Client: The target is protein-L-isoaspartate carboxylmethyltransferase, with this sequence: MPFRTKELLEEWVAEFEPQTGGTIAIDVLRHDDGPGSDTGLIVVRLGRATTDVYLQPVRAGEACWEVHFNAREEHLVLDPAGVSELARELDKAVALCDFLAQKSADHIASH

The starting binder is a nanobody: QVQLVESGGGLVQPGRSLRLSCAASGYKRIPIYMAWYRQAPGKQRELVASIIVDGNAYYADSVKGRFTISRDNGKNTVYLQMNSLKPEDTAVYYCNVEDNKYWGQGTQVTVSS

In silico complex, binder last:
Amino acid sequence: MPFRTKELLEEWVAEFEPQTGGTIAIDVLRHDDGPGSDTGLIVVRLGRATTDVYLQPVRAGEACWEVHFNAREEHLVLDPAGVSELARELDKAVALCDFLAQKSADHIASH
Amino acid sequence: QVQLVESGGGLVQPGRSLRLSCAASGYKRIPIYMAWYRQAPGKQRELVASIIVDGNAYYADSVKGRFTISRDNGKNTVYLQMNSLKPEDTAVYYCNVEDNKYWGQGTQVTVSS
Repeated sequence: MPFRTKELLEEWVAEFEPQTGGTIAIDVLRHDDGPGSDTGLIVVRLGRATTDVYLQPVRAGEACWEVHFNAREEHLVLDPAGVSELARELDKAVALCDFLAQKSADHIASH
Repeated sequence: QVQLVESGGGLVQPGRSLRLSCAASGYKRIPIYMAWYRQAPGKQRELVASIIVDGNAYYADSVKGRFTISRDNGKNTVYLQMNSLKPEDTAVYYCNVEDNKYWGQGTQVTVSS
């Protein structure tokens, strides 16, 4: 029934995590957007920014993924080291999106 | 230290309404995921509703159309408006933040004639 389960997304994240070098934290949260959708939500915890980001497919059941930056109440202020760390974290988020897109394309091809 | 404080439970007659709330204190970010679970005696804890930061909500089939989950991101608080309550809704209701990471102590809801 679900297109991708929370458990499947957890397996994909576990396969990806060695590529991070331990630089980002990735959680898969339980959330169901309705019939034929996913039952998991991927969240990336940015260590220096006070805003987490979450990943969703561009459209339900599709292979392409996009990153949603959580709304902020106040502007973000980082020193240069913090900006540098954020840049590294964002590079890993891009890599994760690309990885998820490939896994999703393979998943679609097999089902 | 993150602490979840639930309120709003009680004893009500069938067909009545209750509103539960849960405030997450000590959480330094706006939680992306907040949820309500419930556990009736002798049954497993089950997901009732969940809501992510953009307002997108999921409901268990047994409560769809009767319950509404909402959140106030300025207060890191999640609500459950429970309308048209049935005896089958009797349970301890638990607030959950970050999918099993943080749990409240639970609030009792009893629907009885």

Where does it sit?

Consultant: On strands carrying the target's Leu29, Leu41, Val43 and Tyr54, bordered by polar loops around His31 and Asn70. Numbering is sequential along each chain, with no antibody scheme. All structures and outcomes here are computed predictions, plausible but not verified by measurement.

Client: Do Arg29Asn and Tyr58Lys together improve the binder's complementarity with the target?

Consultant: Yes, predicted binding improves, and this candidate becomes the reference, the design to build on. In CDR1, Asn29 gives up arginine's contacts, including a salt bridge to target Asp52, and hydrogen-bonds to the backbone of target Thr50. In CDR2, Tyr58 touches only target Asp32, whereas Lys58 also reaches His31 and Asp33. A positive charge plausibly suits that acidic loop, though either mutation could be responsible.

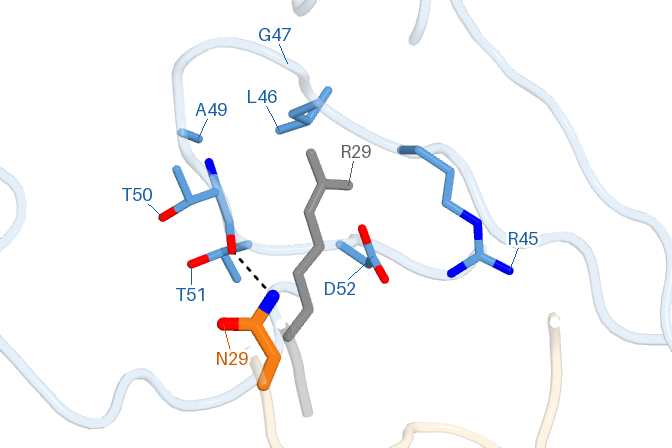
Arg29Asn, with the old side chain gray, the new one orange, and target residues including Thr50 and Asp52 blue. In every panel, a dashed line is a polar contact in that particular model; the discussion ignores those that don't recur across predictions.

Client: What happens to affinity when Tyr33Leu is introduced into CDR1?

Consultant: Predicted affinity rises, and the mutation is kept. Leucine retains contact with target Leu29, His31 and Leu41. Tyrosine's hydrogen bond to the backbone of target Arg30 goes, but binder Asp99 gains one there. A smaller hydrophobic side chain seems to fit this patch better.

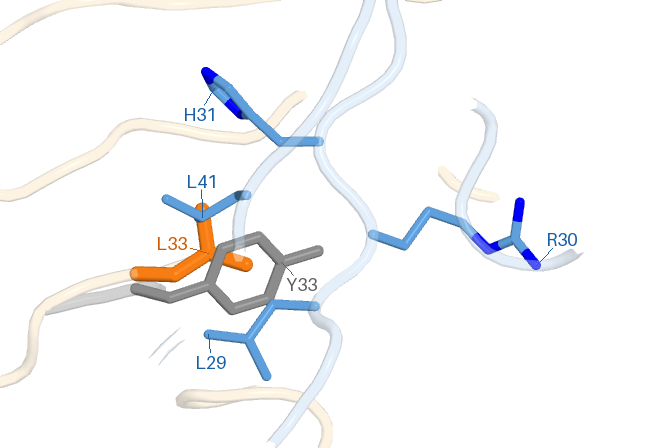
Tyr33Leu beside target Leu29, Arg30, His31 and Leu41.

Client: Would Val53Ser, Asn100Ser and Lys101Asp together be a gain or a loss for binding?

Consultant: A predicted gain, and all three join the reference. In CDR2, position 53 trades packing against target Tyr54 for a hydrogen bond to target Asn70. Binder Asp54 now bonds to that tyrosine, and binder Ile30 settles against target Ala71 and Glu73. CDR3 positions 100 and 101 make no lasting contact before or after, but the three effects cannot be separated.

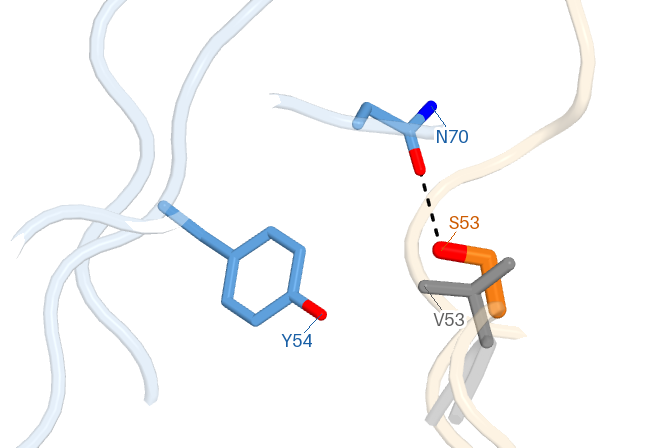
Val53Ser beside target Tyr54 and Asn70.

Client: Does Ile30Arg improve the fit of CDR1?

Consultant: No, modelled binding worsens, so the reference stands. Arginine keeps the backbone hydrogen bond to target Asn70 and forms a salt bridge with Glu73, but loses isoleucine's packing against Ala71 and Glu73. The charge pair apparently fails to repay that loss.

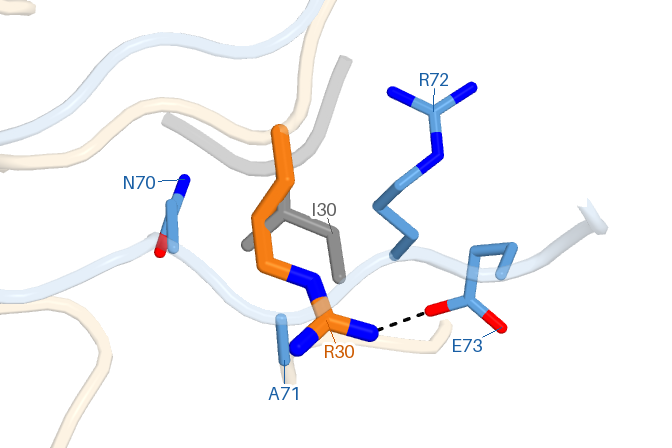
Ile30Arg beside target Asn70, Ala71 and Glu73.

Client: How does affinity respond to Leu33Tyr, restoring the original residue?

Consultant: Predicted affinity falls sharply, so leucine stays. Tyrosine regains its hydrogen bond to the backbone of target Arg30, while binder Asp99 loses its own. Binder Lys58 also loses its bond to target Asp38, and binder Glu98 its contact with target Leu29. The larger ring may unsettle its neighbours.

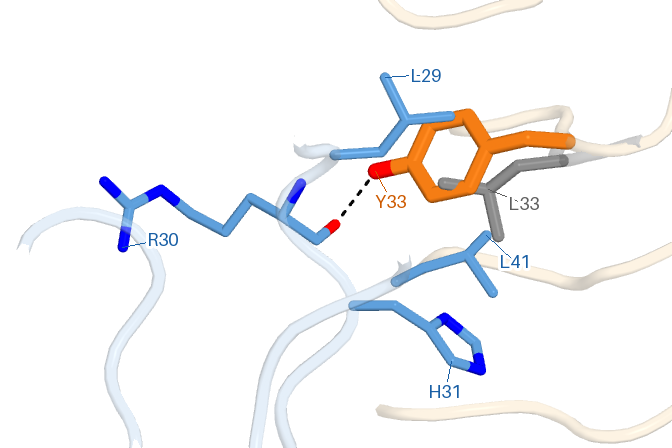
Leu33Tyr beside target Leu29, Arg30, His31 and Leu41.

Client: Would Lys58Tyr with Asp99Asn be a gain or a loss?

Consultant: A large predicted loss, and neither is kept. In the reference, Lys58 hydrogen-bonds to the backbones of target His31 and Asp38. Tyrosine does neither, and binder Tyr59 and Lys64 lose their bonds to target Asp33. In CDR3, Asn99 keeps aspartate's contacts with target Leu29 and Arg30.

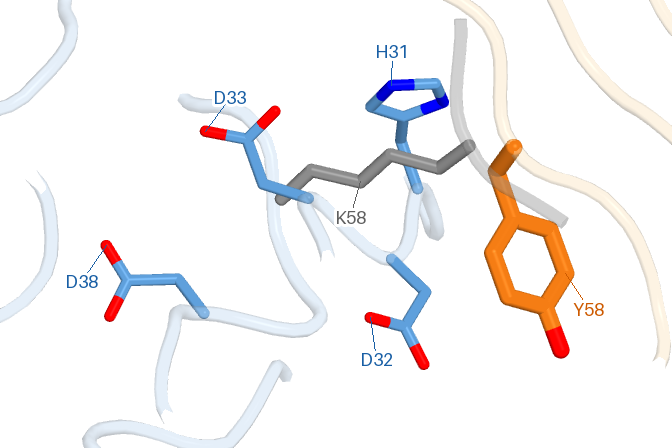
Lys58Tyr beside target His31, Asp32, Asp33 and Asp38.

Client: Does Lys58His improve complementarity?

Consultant: No, binding is predicted to worsen, so lysine stays. Histidine hydrogen-bonds to target Asp32 but gives up both of lysine's bonds to the backbone, along with its contact with target Asp33. Shorter and mostly neutral, it probably spans this acidic loop less well.

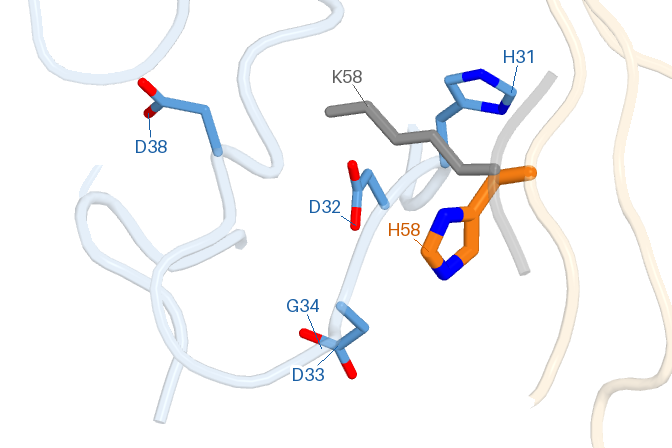
Lys58His beside target His31, Asp32, Asp33 and Asp38.

Client: What happens to affinity with Ile30Leu, Asn56Gly and Lys58Leu?

Consultant: Computed affinity falls steeply, and the candidate is dropped. Leu30 loses the packing against target Ala71 and Glu73. Gly56 only grazes target His31, where asparagine makes a hydrogen bond. Leu58 still lies along the acidic loop but has no amino group to bond with its backbone. Any of these could contribute.

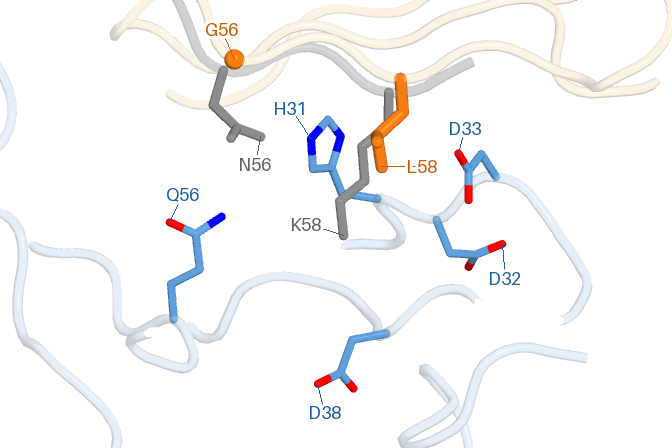
Lys58Leu and Asn56Gly beside target His31, Asp32, Asp33 and Asp38.

Client: Would Ile30Leu alone be a gain or a loss?

Consultant: A predicted loss, milder than the triple mutation's, so isoleucine stays. Leucine keeps the backbone bond to target Asn70 and here touches Ala71, but misses Glu73. Since the two side chains are isomers, the position of the branch seems to matter.

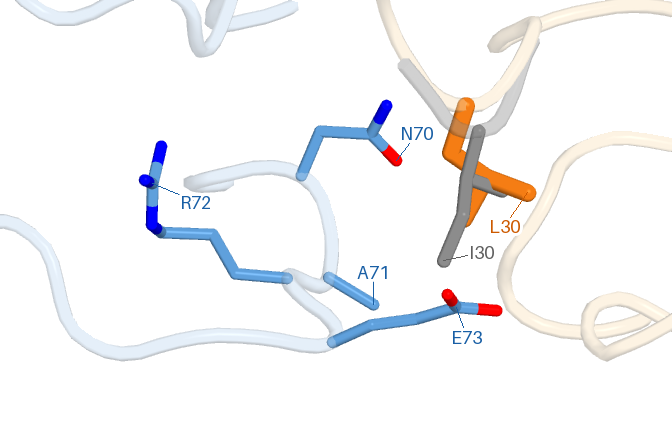
Ile30Leu beside target Asn70, Ala71 and Glu73.

Client: Does Lys58Tyr by itself improve the interface?

Consultant: No, expected binding worsens, and the reference holds. Tyrosine rests against target Asp32 and Asp33 without lysine's bonds to His31 and Asp38. The drop is smaller than when Asp99Asn accompanies it, suggesting that binder Asp99's charge helps, although its direct contacts do not explain why.

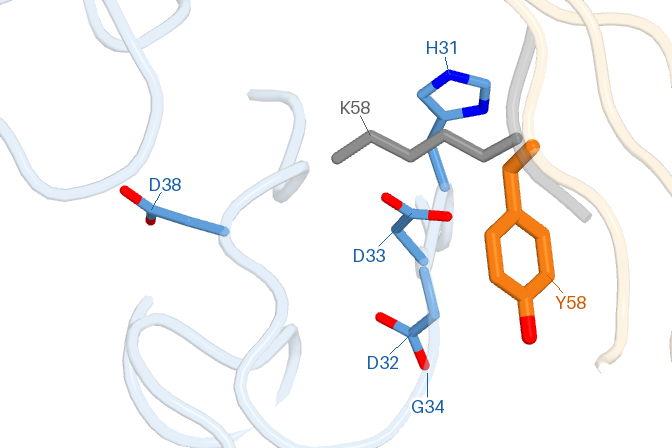
Lys58Tyr beside target His31, Asp32, Asp33 and Asp38.

Client: What happens to affinity when Leu33Asp, Tyr59Phe and Glu98Tyr are introduced?

Consultant: Predicted affinity falls sharply, and none is kept. Binder Asp33 leaves target Leu29 and Leu41, contacting Arg30, His31 and Asp32. Phe59 loses the backbone bond to target Asp33. Tyr98 touches target Arg30 but lacks glutamate's salt bridge to Arg45. The whole nanobody sits differently, so individual causes are hard to assign.

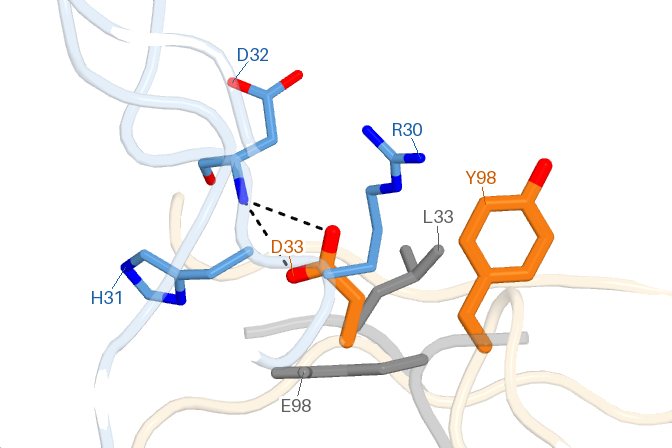
Leu33Asp and Glu98Tyr beside target Arg30, His31 and Asp32, with the old binder laid onto the new pose.

Client: Would Ile32Val with Leu33Glu be a gain or a loss?

Consultant: A computed loss, so the reference is unchanged. In CDR1, Val32 keeps isoleucine's contacts with target Val43, Tyr54 and Asn70, exchanging Asp52 for Leu41. Glu33 touches target Leu41 but loses Leu29 and His31. A charge on that largely hydrophobic patch may be costly, though valine could share the blame.

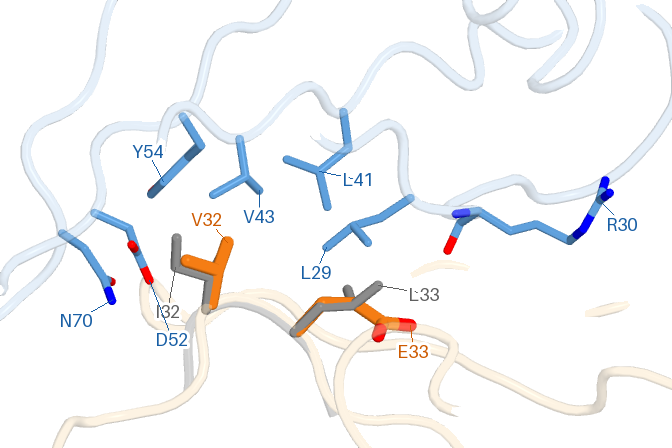
Ile32Val and Leu33Glu beside target Leu29, Leu41, Val43 and Tyr54.

Client: Do Ile32Glu and Tyr59Gln improve complementarity?

Consultant: No, modelled binding becomes much worse, and both are discarded. Of isoleucine's partners, Glu32 keeps only target Val43, and nearby binder Ile30 loses its hold on target Asn70, Ala71 and Glu73. Gln59 merely brushes target Asp33, without the backbone bond. Burying a carboxylate against the strands is one likely cost.

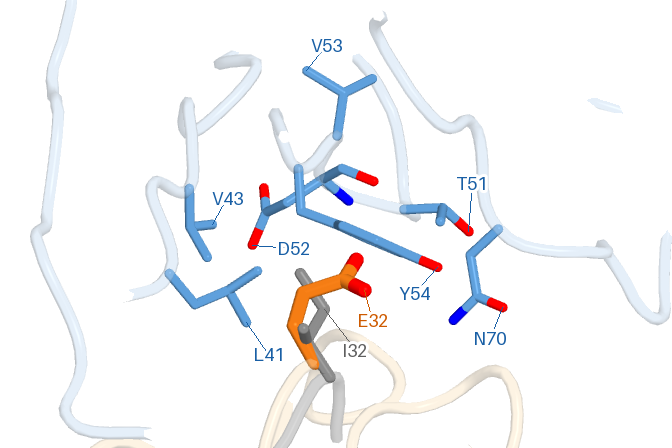
Ile32Glu beside target Val43, Asp52, Tyr54 and Asn70.

Client: What do Ser53Leu and Asp54Trp do to affinity?

Consultant: Predicted affinity falls a long way, so neither carries forward. The hydrogen bonds to target Asn70 and Tyr54 give way to packing, with both new residues against Asn70 and tryptophan also against Ala71. Binder Ile30 loses its contacts with that same loop, perhaps crowded out by the added bulk.

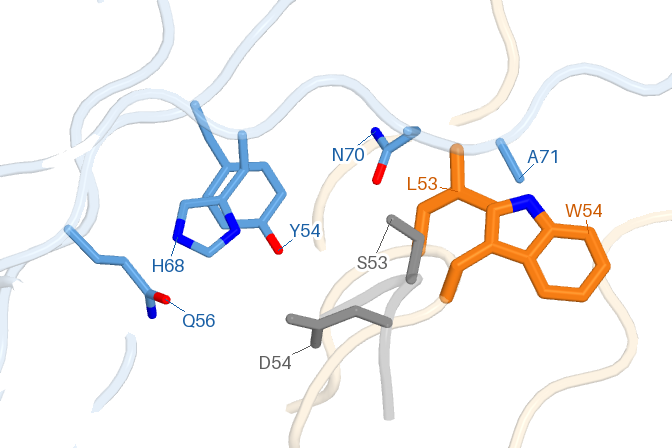
Ser53Leu and Asp54Trp beside target Tyr54, Asn70 and Ala71.

Client: Would Asp54Tyr be a gain or a loss?

Consultant: A predicted loss, so aspartate stays. The new ring lies against target Asn70 and Ala71 and hydrogen-bonds to the latter's backbone, but aspartate's bond to target Tyr54 disappears. A small acceptor for that hydroxyl appears to be worth more than the extra surface.

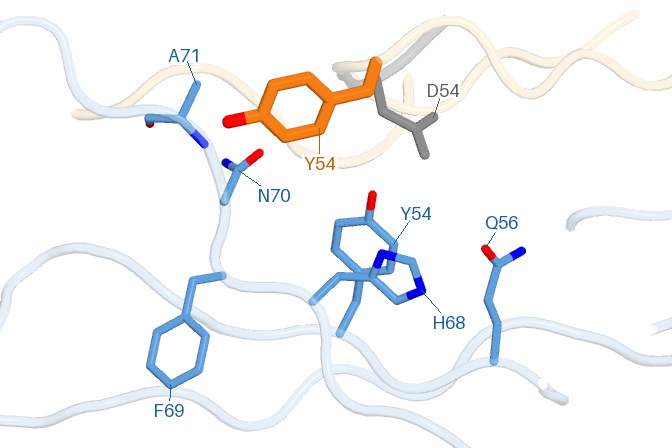
Binder Asp54Tyr beside target Tyr54, Asn70 and Ala71.

Client: Does Ile32His improve the fit?

Consultant: No, predicted binding worsens greatly, and isoleucine stays. Histidine hydrogen-bonds to target Gln56 and Asn70 and touches Leu41 and Tyr54, but leaves Val43 and Asp52. Binder Ile52 also loses contact with target Leu41. The new polar bonds seem a poor substitute for aliphatic packing here.

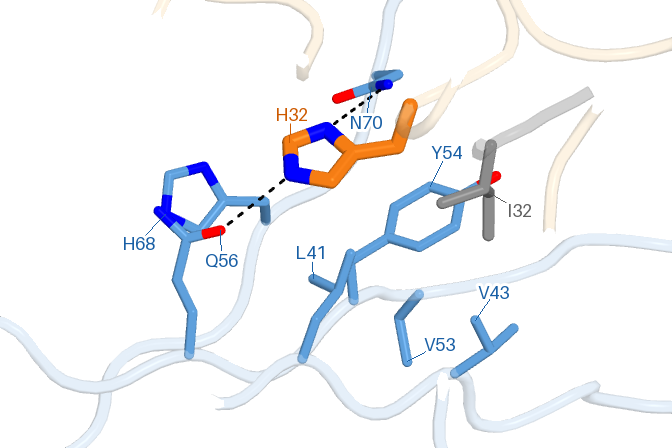
Ile32His beside target Leu41, Val43, Tyr54, Gln56 and Asn70.

Client: Which candidate is best overall?

Consultant: The one carrying Arg29Asn, Tyr33Leu, Val53Ser, Tyr58Lys, Asn100Ser and Lys101Asp, which is predicted to bind far better than the starting nanobody. Its sequence is: QVQLVESGGGLVQPGRSLRLSCAASGYKNIPILMAWYRQAPGKQRELVASIISDGNAKYADSVKGRFTISRDNGKNTVYLQMNSLKPEDTAVYYCNVEDSDYWGQGTQVTVSS

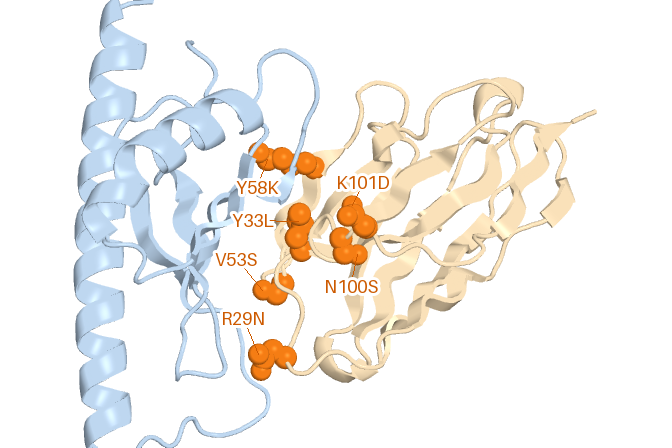
The final complex, with the target pale blue, the binder pale orange and the side chains that differ from the start as orange spheres.

Client: So what does this target want from a binder?

Consultant: The predictions favor an aliphatic core in CDR1: Ile30 against target Ala71 and Glu73, Ile32 against target Val43 and Tyr54, and Leu33 against target Leu29 and Leu41.

Around it they favor well-placed polar groups. In CDR2, the small Ser53 and Asp54 hydrogen-bond to target Asn70 and Tyr54, while the long, positive Lys58 grips the acidic loop, supported by binder Tyr59 and framework Lys64. In CDR3, Glu98 pairs with target Arg45, and Asp99 bonds to the backbone of target Arg30. The evidence is clearest at binder positions 30, 32, 33, 54 and 58, where single mutations isolate an effect.

They argue against polar or charged replacements in the aliphatic core, bulky rings at binder positions 33 and 54, and giving up Lys58. A new hydrogen bond or salt bridge is no assurance of better predicted binding when it costs existing packing.